# Mutations in a minibinder against polyketide cyclase

The target is polyketide cyclase from Actinomycetes.

Target sequence: MTANGREPMATVAGHLTAPPDAVAGLVLKVFAGPAEGDNLVLFQDLAGGGPLSGGPGRFVLTYPGGRLTVEVDLERRTVAAQGGWWYRGEYTVSPAEDDGTILTLRVYNVAGPGSRWAVPLANRFFRGFDDRTRAGFGAMLSELGGRLGCETRLL

Starting binder sequence: MKTLHERLRELFAQVESEGDPEEVLRNKAEQFIDDSEEMQEVLEIFIDAGADPDEAADLFMDWYLGEKIFPGPAARELLKFMAEEILKRRRRQ

The predicted pose of the binder on its target:
């Protein structure tokens, strides 16, 4: 399921000093099999999950208590992760004005018709979603910097 | 004062470390519902939006994907049982 024609609920971006081809080569590499090593780097911190199945552009990671749909669009340089109900996170690799890279996360509410309302209402009780999304993105960005041997900065 | 999110994370950590049997998880779910009007209100919002208990649990699990946090399978069952408890209480009105 793609975005429902609405603006993202959250947008977070980071800068990496590595060139875009290097960043894309790391974060867009998704293939069937164990989510380890070079496979699905953005979500390996879910280590202990089951392997990815499917492909080449759409995969399912099954783990105890859930599953995650992963979609890769190499032309748009985008990898997306989608949960079981409403959450879709899209990560896009784009060139920065310097020789570096911008990695952007856009979070969408993809709940079906008639149920989409529940997410913003529930967010009143789960204050800090934006801050926690930003913090999680920052931690992932730092890990990417380590893998690429480059500097990173949360924007 | 702790937010609902903070209280849930503490409970998730507890149930994942203890390995509680289903009956204990159901009791903890009922007690958390009794102790949290906010959780009751959130679950009623999800149920009114058409979520069954498995979908309500997924809705919370989806909340944590942005933080790259996976609370665990016992936490998911706990959330499911909380939603079941709300449905049971609605039928008794």
């Amino acid at each position: 399921m793609t975005a429902n024609g609405r603006e993202p609920m959250a947008t977070v971006a980071g800068h990496l000093t590595a060139p875009p081809d290097a960043v894309a080569g790391l974060v867009l590499k998704v293939f069937a099999g164990p989510a380890e090593g070079d496979n699905l780097v953005l979500f390996q911190d879910l280590a202990g999950g089951g392997p990815l199945s499917g492909g080449p552009g759409r995969f399912v990671l099954t783990y105890p208590g859930g599953r995650l749909t992963v979609e890769v669009d190499l032309e748009r340089r985008t990898v997306a992760a989608q949960g079981g109900w409403w959450y879709r996170g899209e990560y896009t690799v784009s060139p920065a004005e310097d020789d570096g890279t911008i990695l952007t996360l856009r979070v969408y509410n993809v709940a079906g018709p008639g149920s989409r309302w529940a997410v913003p209402l529930a967010n009143r009780f789960f204050r800090g979603f934006d801050d926690r999304t930003r913090a999680g993105f920052g931690a992932m960005l730092s890990e990417l910097g380590g893998r690429l041997g480059c500097e990173t900065r949360l924007l | 004062m702790k937010t609902l999110h903070e209280r849930l994370r503490e409970l998730f950590a507890q149930v994942e470390s203890e390995g509680d049997p289903e009956e204990v998880l159901r009791n903890k779910a009922e007690q958390f519902i009794d102790d949290s009007e906010e959780m009751q209100e959130v679950l009623e919002i999800f149920i009114d939006a058409g979520a069954d208990p498995d979908e309500a649990a997924d809705l919370f699990m989806d909340w944590y994907l942005g933080e790259k946090i996976f609370p665990g399978p016992a936490a998911r069952e706990l959330l499911k049982f909380m939603a079941e408890e709300i449905l049971k209480r609605r039928r008794r009105q």

None of these binders has been made or tested; all structures and binding effects are computed predictions.

## Helix 4 and the target's tryptophan loop

The binder carrying L59F is predicted to bind far better than the starting design. On binder helix 4, L59 rests against target W85 and W86 and makes a backbone hydrogen bond to W86. Phenylalanine keeps these contacts and also reaches target V119 and A122, suggesting that its larger ring fills a hydrophobic space between the target's loop and helix. This design becomes the current lead.

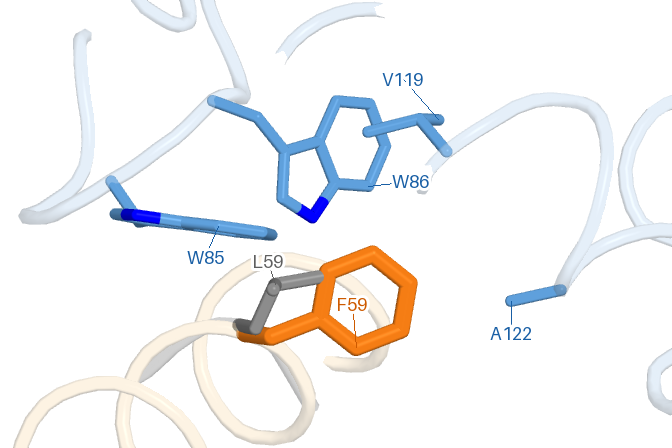
L59F beside target W85, W86, V119 and A122, with the old side chain gray, the new one orange and target residues blue. Each close-up shows one of several predicted models, with close polar atoms joined by dashes; the text follows the consensus of the predictions, so the two can differ.

The D62E form is predicted to grip the target more tightly. Both acids hydrogen-bond to the target backbone from G84 through Y87, but glutamate's extra methylene may let helix 4 meet this loop with better geometry. Binder E55 now touches target W85 and binder K68 hydrogen-bonds to target Y91, although F59 loses target A122. D62E joins L59F in the current lead.

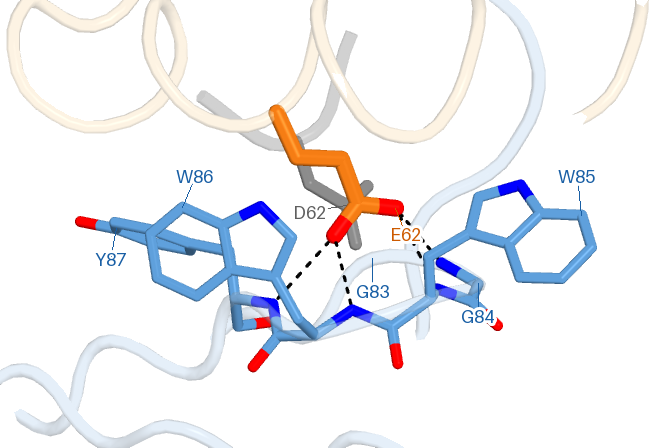
D62E beside the target segment from G83 to Y87.

For L65K, modelled binding deteriorates sharply. L65, also on helix 4, lies against target L68 and Y87, whereas lysine retains only the leucine contact. Bringing a charge into this nonpolar site is probably costly, and binder K68 also loses its hydrogen bond to target Y91. L65 stays.

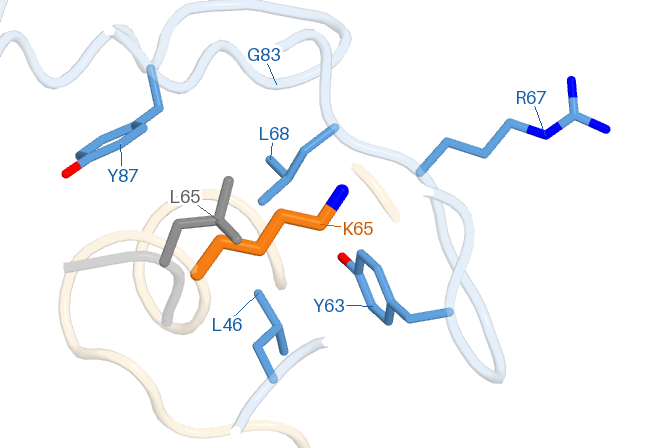
L65K among target L46, Y63, L68 and Y87.

## Helix 3 and the target surface from S115 to F125

The predicted consequence of I45Y is greatly weakened binding. On binder helix 3, I45 spans target W117, A118, L121, A122 and F125. Tyrosine loses the last two, and binder A49 separates from target S115. The long, rigid ring seems to disturb how the helix sits, and the mutation is dropped.

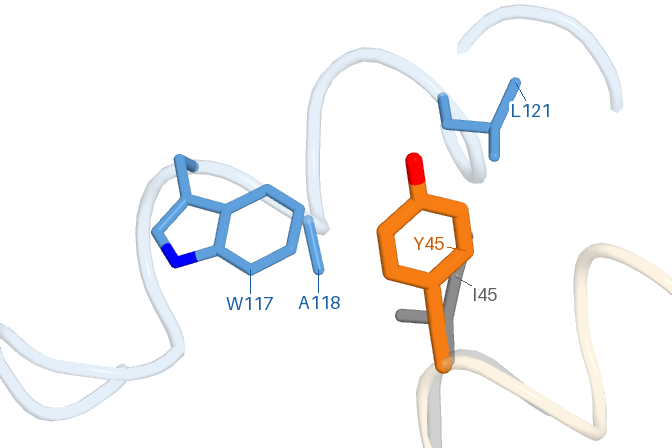
I45Y near target W117, A118 and L121, with the old binder laid onto the new pose.

With A49D, the binder is expected to underperform the current lead. The small alanine on helix 3 fits against target S115 and W117. Aspartate gains a hydrogen bond to S115 but loses W117, while binder I45 loses target W117 and A122. The new bond apparently does not repay the lost nonpolar packing, so A49 is retained.

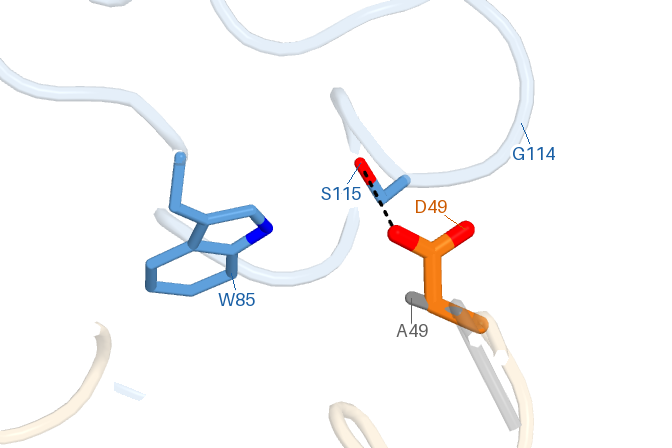
A49D near target W85, G114 and S115, with the old binder laid onto the new pose.

## Helix 4 and the adjoining binder loop

The E62S form has a much looser predicted grip on the target. Serine touches only target Y87 and makes none of glutamate's hydrogen bonds to the G84–Y87 backbone. It is probably too short to reach across this loop, and a hydroxyl offers less than a carboxylate to a row of backbone groups. E62 stays.

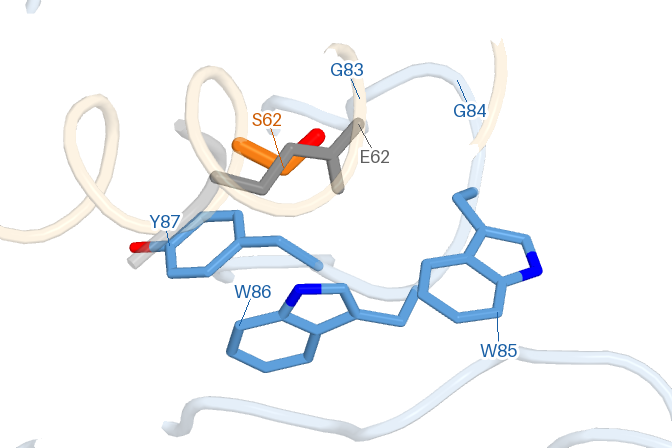
E62S beside target G83, G84, W85, W86 and Y87.

For K68N, computed binding holds about steady. In the binder loop after helix 4, both residues hydrogen-bond to the backbone of target L42. Asparagine gives up target F43 and Y91, including the Y91 hydrogen bond, and meets target M140 instead. These changes may offset each other, or the shared backbone bond may be what matters. The current lead keeps K68.

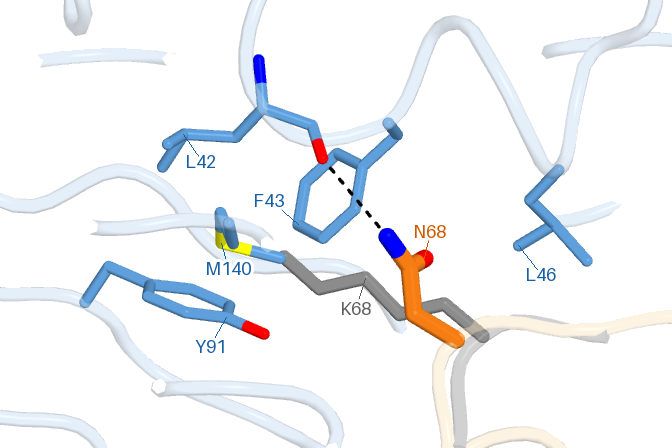
K68N among target L42, F43, Y91 and M140.

F59N results in severely weakened predicted binding. Phenylalanine sits against target W85, W86 and V119, but the asparagine variant cannot be placed reliably on the target, so its contacts are unknown. A small polar amide is presumably a poor substitute in such hydrophobic surroundings. F59 is retained.

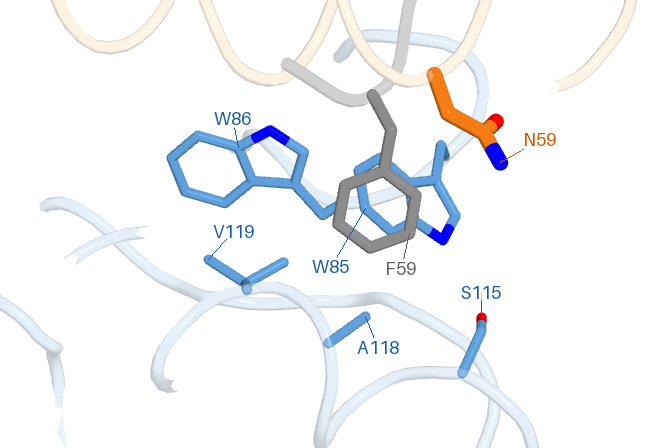
F59N with target W85, W86, S115, A118 and V119.

The binder carrying E62A falls far below the current lead in predicted binding. It too yields no dependable bound structure. Alanine's methyl group cannot reproduce glutamate's hydrogen bonds to the target loop, which, together with the serine result, suggests that those bonds anchor the binder. The mutation is discarded.

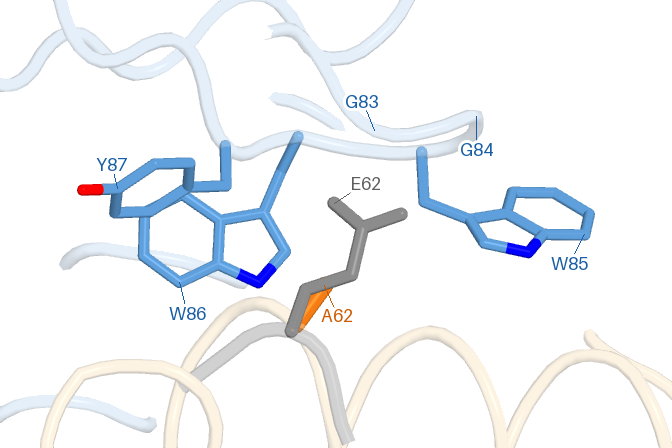
E62A beside target G83 to Y87, with the variant laid onto the earlier design's pose.

## Helix 3 at target F125

The V42Y form is predicted to hold the target far less tightly. Binder V42 contacts target F125 and F126, and tyrosine keeps both while adding A122. Meanwhile, binder E41 loses target F125 and binder K68 loses target F43. The contacts do not explain so large a decline, though crowding by the ring is plausible. V42 stays.

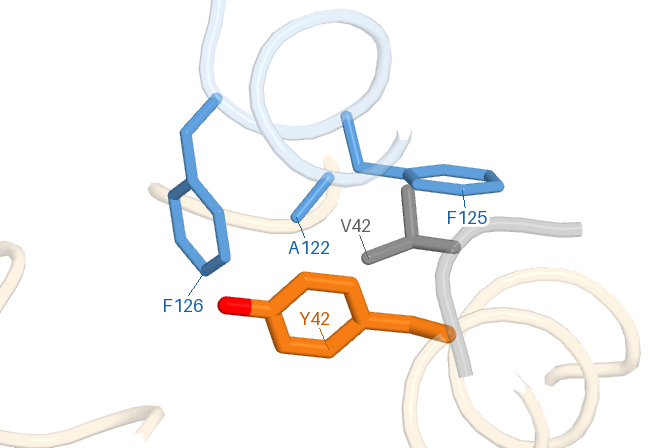
V42Y against target A122, F125 and F126.

For E41R, predicted binding improves. Glutamate and arginine at this helix 3 position both lie against target F125, so the contacts alone do not account for the gain. A positive guanidinium group may suit the aromatic ring better than a negative carboxylate does. E41R is carried forward with L59F and D62E.

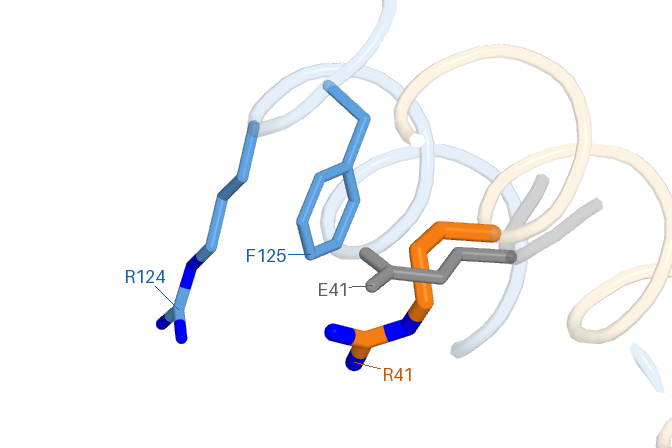
E41R beside target R124 and F125.

## The binder loop, the end of helix 4 and helix 2

The expected consequence of F70Y is essentially preserved binding. Either ring in this binder loop rests on target P64 and G65, and the added hydroxyl finds no new partner. The current lead keeps F70.

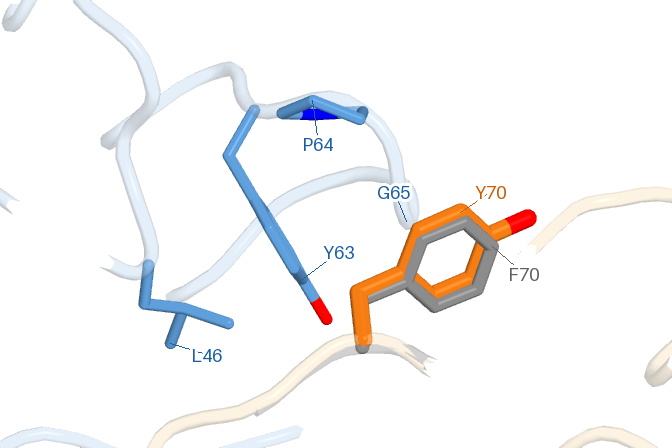
F70Y near target L46, Y63, P64 and G65.

The binder carrying E67W is predicted to underperform the current lead. E67, at the end of helix 4, forms a salt bridge with target R132. Tryptophan covers more surface, touching target F126, F129, R132 and T133, but gives up the charge pair, and binder V42 loses target F126. The salt bridge appears to be worth more than the extra packing, and E67 remains.

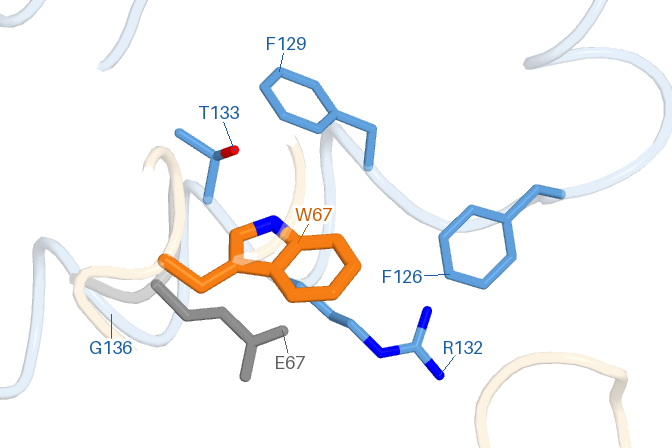
E67W among target F126, F129, R132 and T133.

The N27R form is modelled to grip the target about as tightly as the current lead. Neither residue at this helix 2 position makes a persistent contact with the target, which probably explains why the added charge matters little. The mutation is not adopted.

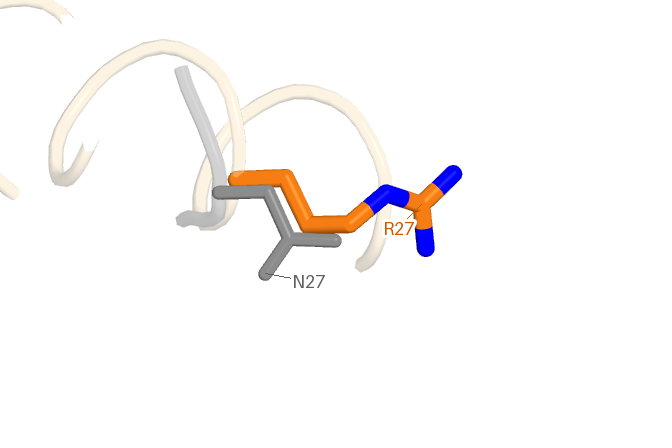
N27R on the binder, with no target residue close enough to be drawn.

## Helices 4 and 1 against the target's aromatic residues

For E62Y, predicted binding deteriorates greatly. Tyrosine lies against target W86 and Y87 but loses all of glutamate's hydrogen bonds to the loop backbone. A new salt bridge between binder K68 and target D45 does not rescue the design. With both small and large replacements faring badly, the site seems to need a carboxylate, and E62 is kept.

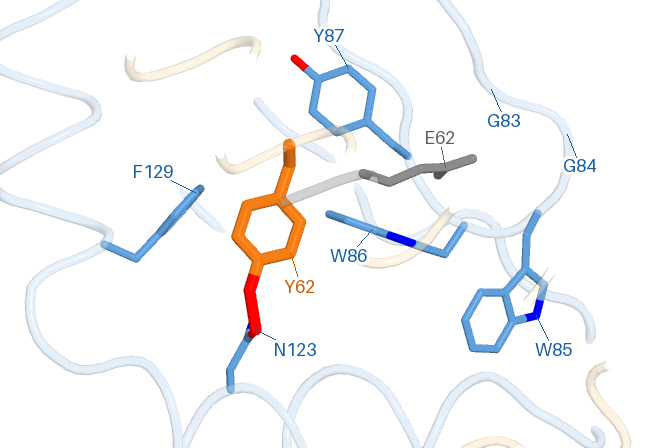
E62Y with target G83 to Y87, N123 and F129.

The computed consequence of L4F is weakened binding. On binder helix 1, L4 touches target F126, and phenylalanine adds target F125 without any contact being lost. The contacts leave this decline unexplained. L4 stays.

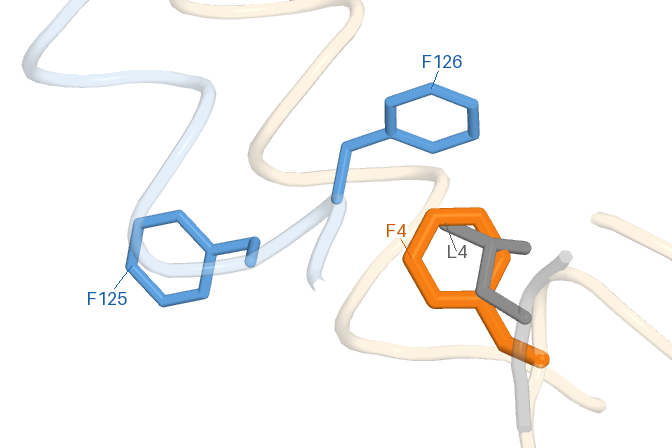
L4F beside target F125 and F126.

With F59Y, the binder is predicted to bind less well than the current lead. Tyrosine keeps target W85 and W86, trades V119 for A122 and F126, and hydrogen-bonds to target N123. Among other shifts, binder K68 leaves target F43 and Y91 for a salt bridge with target D45. Accommodating the hydroxyl may cost more than its hydrogen bond returns. Leucine, asparagine and tyrosine all trail phenylalanine here, consistent with a site that prefers a large, wholly nonpolar side chain. F59 is retained.

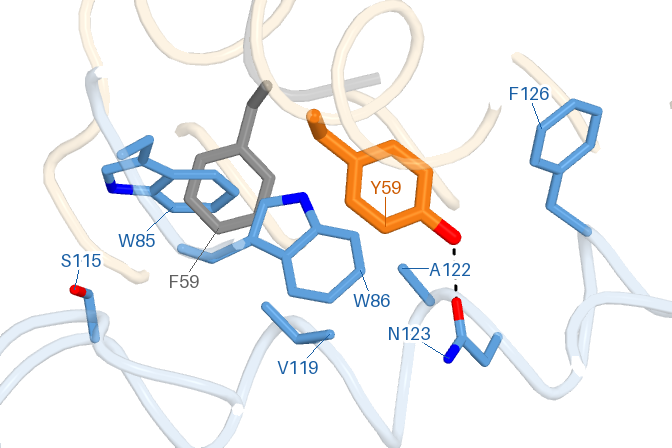
F59Y among target W85, W86, V119, A122, N123 and F126.

## The interface as a whole

The best design combines L59F, D62E and E41R. It is predicted to bind far better than the starting design, and its interface is modelled with confidence.

Final binder sequence: MKTLHERLRELFAQVESEGDPEEVLRNKAEQFIDDSEEMQRVLEIFIDAGADPDEAADFFMEWYLGEKIFPGPAARELLKFMAEEILKRRRRQ

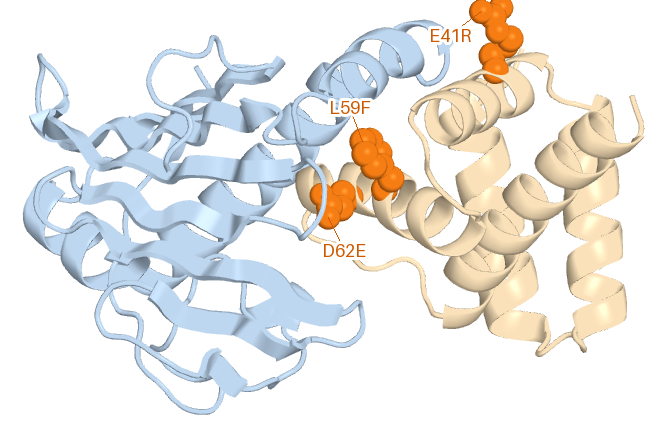
The whole final complex, with the target pale blue, the binder pale orange and the side chains changed by E41R, L59F and D62E as orange spheres.

The predictions favor a binder anchored through helix 4 to the target's G84–Y87 segment. Binder position 62 needs a carboxylate to hydrogen-bond with that backbone, with glutamate preferred over aspartate, and position 59 does best with phenylalanine against target W85, W86 and V119. On the same helix, a nonpolar leucine at 65 suits target L68 and Y87, and an acid at 67 pairs with target R132.

Along the target surface from S115 to F126, the predictions favor the binder's compact aliphatic residues L4, V42, I45 and A49, together with arginine over glutamate at 41. Binder positions 27, 68 and 70 each tolerate the one substitution tried. The changes to avoid are removing the acids at 62 or 67, adding polarity or charge at 49, 59 or 65, and placing aromatic rings at 4, 42 or 45, even where a ring reaches more of the target.